Client: The target is bacterial phosphoheptose isomerase: MNILSIFDEHNAVMRDAAGLAPLLEEAAGLMQACLASGHKVLACGNGGSAAAAQHFVAELVCRFCDDRRALAAVALTSDTMTLTAIGNDYGYDHVFGRQVEAIAAPGDVLLAISTSGNSPNVLAAAKTARSIPCKVIAMTGMDGGALASLADLSLKVPSRVVARIQEVHDVCIHALAQTLETHAAG

The starting minibinder is: SRAERIKARAEELLPALWAYANDEDGEEQGEEGEERRERAENLAMVAENLQERGKYEAALEVSLQFL

Consultant: All structures here, and the effect of every mutation, come from computational predictions rather than measurements.

Client: The first step is M45G with K55E. Binder Met45 rests on target Met142, while binder Lys55 touches target Leu23 and forms a salt bridge with Glu26. What happens?

Consultant: The pair is predicted to destabilize the complex severely, leaving no reliable pose. Glycine removes a packing side chain and glutamate may repel target Glu26, so either could be responsible.

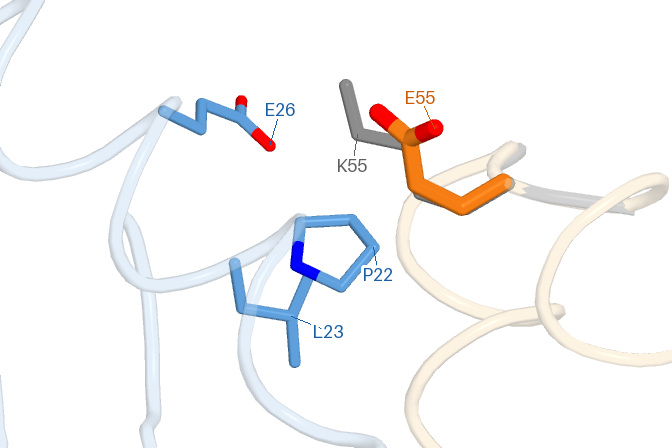
K55E is overlaid on the earlier pose near target Pro22, Leu23 and Glu26, with the old side chain gray, the new one orange and target residues blue. Dashes in these pictures mark polar contacts in a single prediction; the text counts only contacts that most of the models share.

Client: What about L43I with R53L? Binder Leu43 touches target Asp16. Binder Arg53 lies against target Leu23 and Leu153, pairs with Glu26 and hydrogen-bonds to the Asp152 backbone.

Consultant: This variant is predicted to bind far more weakly, and its placement is uncertain. Leucine cannot make arginine's polar contacts, which may matter, though the two mutations are not separated here.

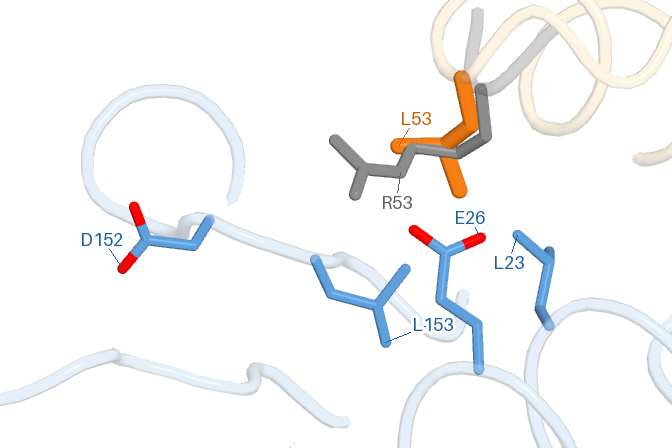
R53L is shown with target Leu23, Glu26, Asp152 and Leu153.

Client: And N42F with N49H? Binder Asn42 hydrogen-bonds to target Asp16 and touches Pro158. Binder Asn49 touches target Leu23 and hydrogen-bonds to the backbone of Ser154 and Lys156.

Consultant: Together they are predicted to be very damaging, so the start remains the current lead. No dependable pose emerges; the rings may fit poorly where small amides make hydrogen bonds.

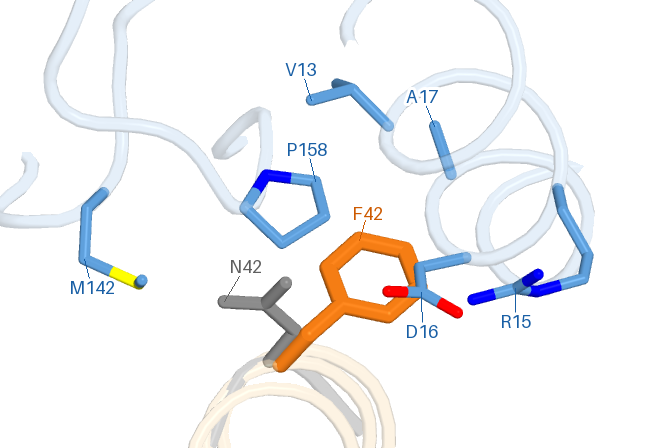
N42F is overlaid on the earlier pose near target Asp16, Met142 and Pro158.

Client: How do L50I and E52T fare? Binder Leu50 sits against target Pro22 and Leu23, and binder Glu52 pairs with target Lys156.

Consultant: Much weaker binding is predicted, with no clear docking. Threonine gives up the salt bridge, and two beta-branched residues may also strain the binder's second helix.

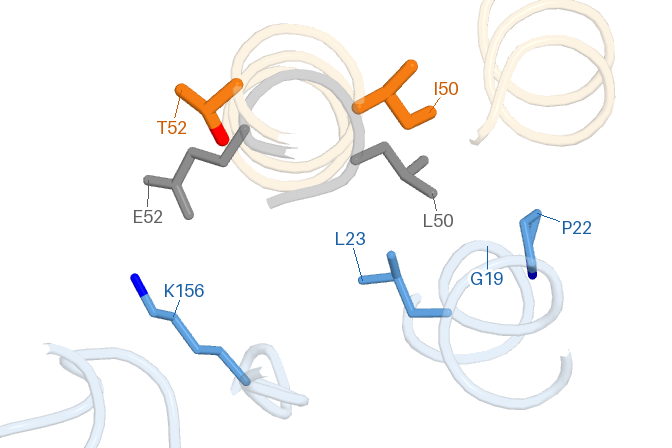
L50I and E52T are overlaid on the earlier pose near target Pro22, Leu23 and Lys156.

Client: Next come R39F and R53H. Binder Arg39 pairs with target Asp16 but lies against the like-charged Arg15. Binder Arg53 still contacts target Leu23, Glu26, Asp152 and Leu153.

Consultant: This step is predicted to stabilize the complex and gives the current lead. Binder Phe39 rests on target Asp16, which binder Leu43 stops touching. Binder His53 keeps both target leucines, loses the salt bridge and shifts its backbone hydrogen bond to Ser154. Less repulsion or a better fit of histidine could explain the gain.

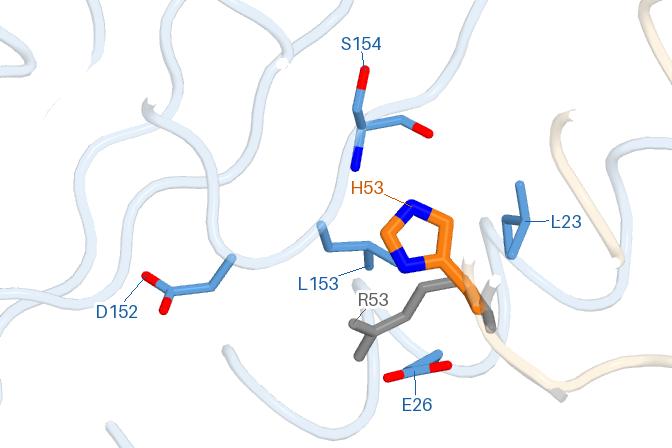
R53H is shown with target Leu23, Glu26, Leu153 and Ser154.

Client: From there, what do V46A and N49V do? Binder Val46 nestles against target Gly19, Leu20 and Pro158. Binder Asn49 makes its backbone bonds and now also touches target Leu20.

Consultant: They are predicted to destabilize the complex greatly, and the binder has no settled position. Alanine probably leaves a gap, and valine's side chain cannot hydrogen-bond.

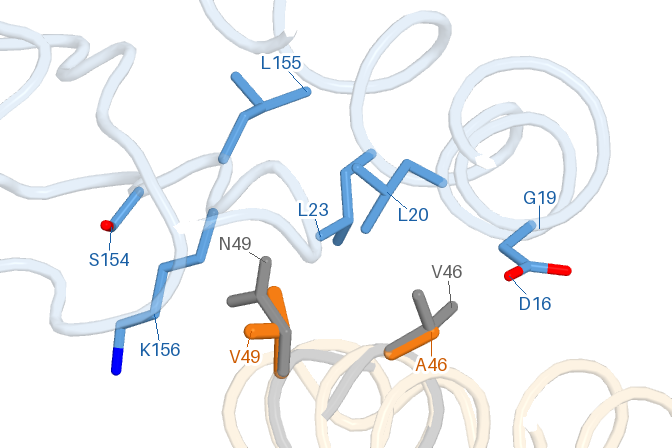
N49V and V46A are overlaid on the earlier pose near target Gly19, Leu20, Ser154 and Lys156.

Client: What of M45E with N49D? Binder Met45 covers target Met142, and binder Asn49 holds the target backbone at Ser154 and Lys156.

Consultant: The prediction is far weaker binding, without a trustworthy pose. Aspartate has asparagine's shape but lacks its hydrogen-bond donor, and both new charges may be costly beside nonpolar residues.

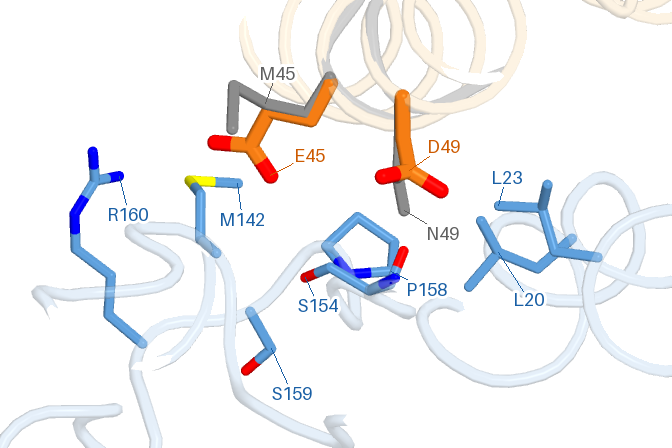
N49D and M45E are overlaid on the earlier pose near target Leu20, Leu23, Met142 and Ser154.

Client: Consider N42I with V62T. Binder Asn42 contacts target Asp16 and Pro158, while Val62, on the binder's third helix, only grazes target Gly19.

Consultant: These are predicted to be highly damaging, with no reliable arrangement. Losing the hydrogen bond to target Asp16 is a plausible cause, although threonine could also disturb the binder's fold.

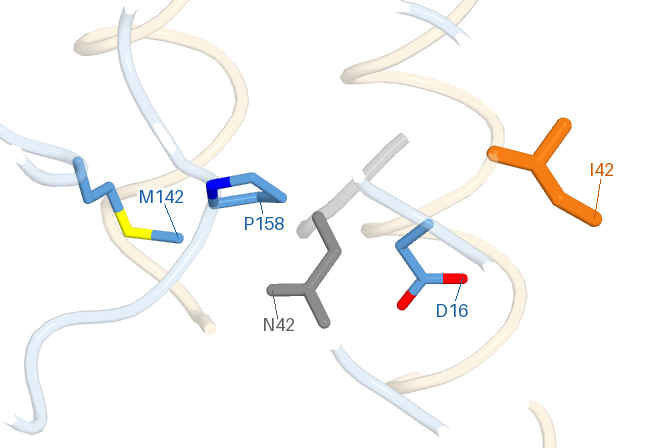
N42I is overlaid on the earlier pose near target Asp16, Met142 and Pro158.

Client: And N49W alone? Binder Asn49 sits by target Leu20 and Leu23, bonded to the strand carrying Ser154 and Lys156.

Consultant: This single mutation is predicted to destabilize the complex sharply, leaving its geometry uncertain. Tryptophan is probably too bulky and, like the other replacements here, unable to reproduce the amide's backbone bonds.

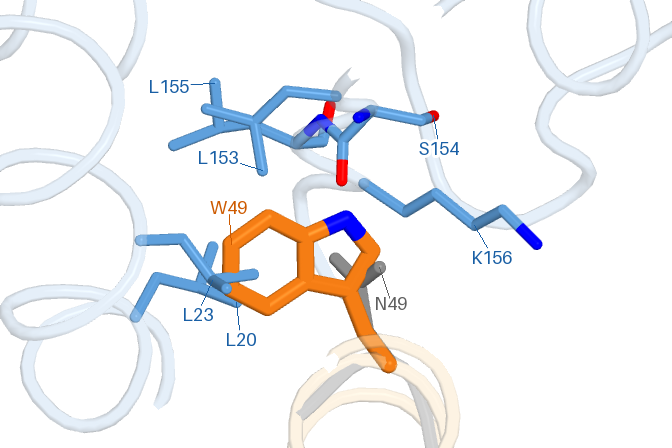
N49W is overlaid on the earlier pose near target Leu20, Leu23, Ser154 and Lys156.

Client: And N42R alone? Binder Asn42 hydrogen-bonds to target Asp16 and leans on Pro158.

Consultant: The variant is predicted to bind more tightly and becomes the current lead. Binder Arg42 forms a salt bridge with target Asp16, keeps Pro158 and reaches Ala12 and Val13. Binder Leu43 also regains target Asp16. The charge pairing and wider packing apparently outweigh the closeness of target Arg15.

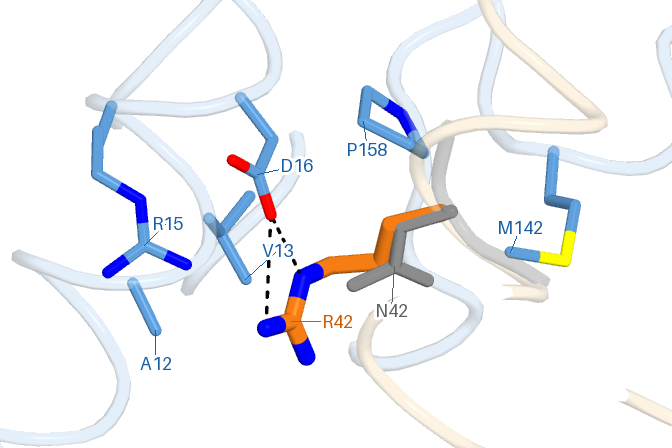
N42R is shown with target Ala12, Val13, Arg15, Asp16 and Pro158.

Client: The next step is M45Y with H53M. Binder Met45 touches target Met142, and binder His53 contacts target Leu23, Leu153 and the Ser154 backbone.

Consultant: It is predicted to be very damaging. Binder Tyr45 keeps target Met142 and hydrogen-bonds to Arg160, while binder Met53 keeps the leucines but loses the backbone bond. Binder Glu41 and Asn49 lose contact with target Met142 and Leu23, respectively. The missing bond or crowding by tyrosine may be to blame.

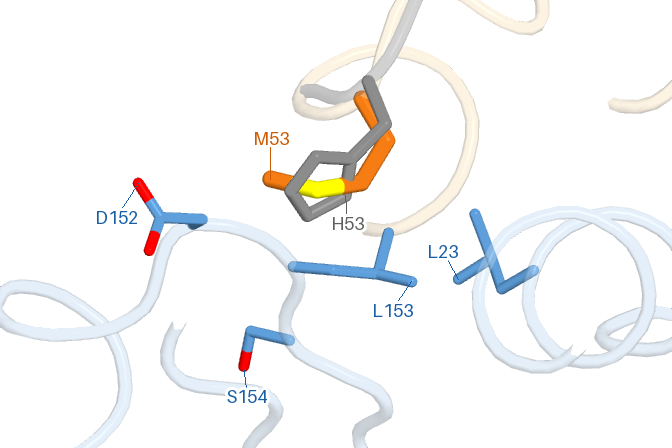
H53M is shown with target Leu23, Asp152, Leu153 and Ser154.

Client: How about E41K with V46I? Binder Glu41 touches target Met142 and pairs with Arg160. Binder Val46 meets target Gly19, Leu20 and Pro158.

Consultant: Binding is predicted to be weaker, though the drop is smaller than in the previous step. Binder Lys41 finds no stable contact, perhaps repelled by target Arg160. Binder Ile46 trades target Leu20 for Asp16, binder Asn49 also loses Leu20, and binder Ala58 gains target Pro22, suggesting that the extra bulk shifts the fit.

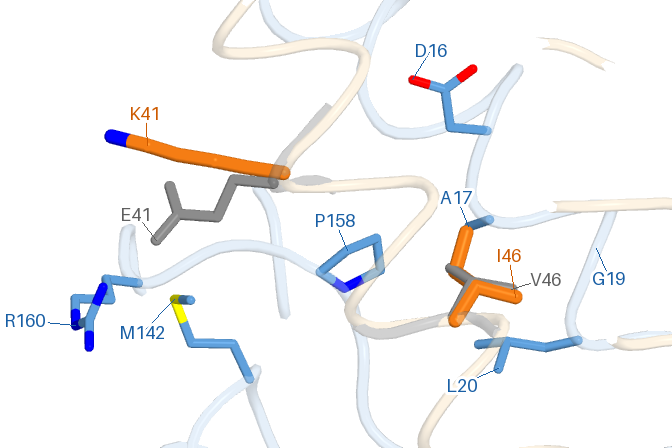
V46I and E41K are shown with target Asp16, Leu20, Pro158 and Arg160.

Client: What follows from F39R with L43I? Binder Phe39 and Leu43 both rest on target Asp16.

Consultant: The combination is predicted to be advantageous and is carried forward as the current lead. Binder Arg39 again pairs with target Asp16 despite nearby Arg15, binder Ile43 keeps the Asp16 contact, and binder Glu41 leaves target Met142. The restored salt bridge may help, but neither mutation is isolated. In hindsight, position 53 may have driven the earlier steps involving L43I and R39F.

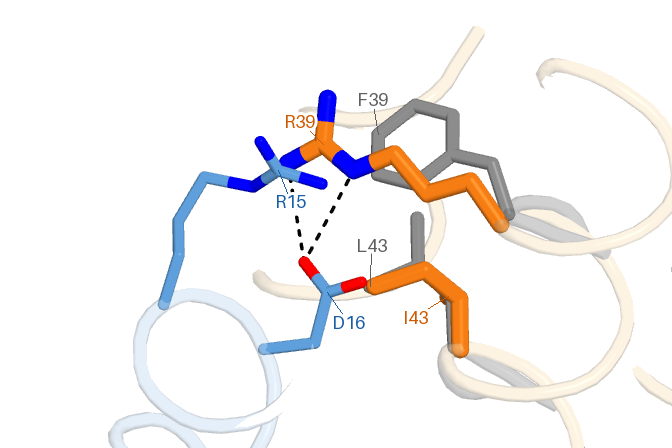
F39R and L43I are shown with target Arg15 and Asp16.

Client: And R39E with N49R? Binder Arg39 contacts target Arg15 and Asp16, and binder Asn49 bonds to the target's Ser154 and Lys156 backbone.

Consultant: They are predicted to destabilize the complex heavily, with no credible pose. Glutamate may repel target Asp16, and arginine is probably too long for asparagine's site.

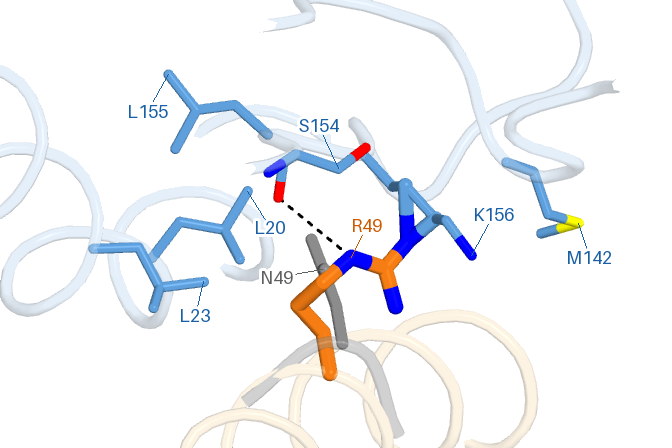
N49R is shown with target Leu20, Leu23, Ser154 and Lys156.

Client: What about R42L with I43H? Binder Arg42 spans target Ala12, Val13, Asp16 and Pro158, and binder Ile43 touches target Asp16.

Consultant: This variant is predicted to bind much more weakly. Binder Leu42 contacts only target Met142 and Pro158, binder His43 merely brushes target Asp16, and binder Arg39 loses its packing against target Arg15 and Asp16. A looser hold around that aspartate is the likely reason.

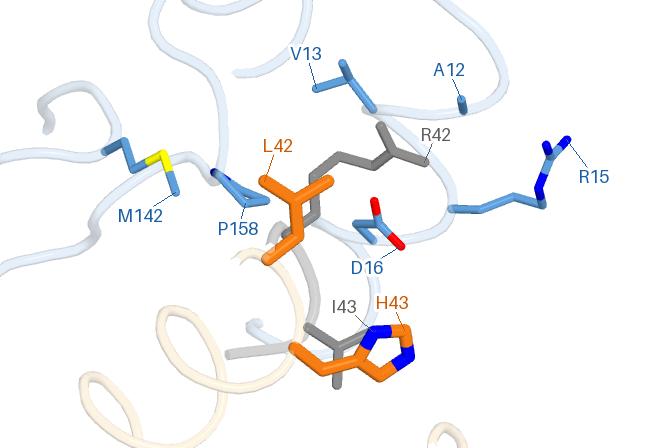
R42L and I43H are shown with target Arg15, Asp16, Met142 and Pro158.

Client: Which design ranks highest overall?

Consultant: The one carrying N42R, L43I and R53H, with position 39 back to arginine. It is predicted to bind far more tightly than the start, with a confidently modelled interface: SRAERIKARAEELLPALWAYANDEDGEEQGEEGEERRERAERIAMVAENLQEHGKYEAALEVSLQFL

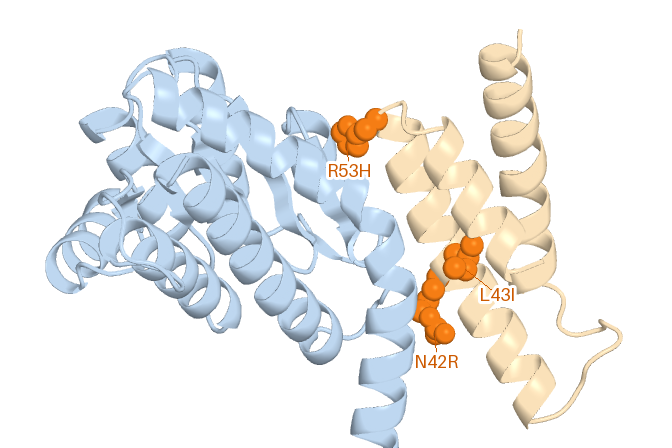
The final complex has the target in pale blue and the binder in pale orange, with side chains that differ from the start as orange spheres.

Client: So what does this target want from a binder?

Consultant: The predictions favor a helix with a compact nonpolar middle: binder Met45 on target Met142 and Pro158, binder Val46 on target Gly19 and Leu20, and binder Leu50 on target Pro22 and Leu23. Alongside, binder Asn49 and His53 hydrogen-bond to the backbone of the target's strand.

Complementary charges surround this patch. Binder Arg39 and Arg42 pair with target Asp16, with binder Ile43 packed beside them, while binder Glu41, Glu52 and Lys55 pair with target Arg160, Lys156 and Glu26, respectively.

Single mutations support arginine at binder position 42 and argue against bulk at 49, where every variant lacking asparagine fares badly. The other preferences rest on paired mutations and are less certain, but the predictions disfavor reversing the paired charges, resizing the nonpolar middle, or putting purely nonpolar side chains at 42 or 53.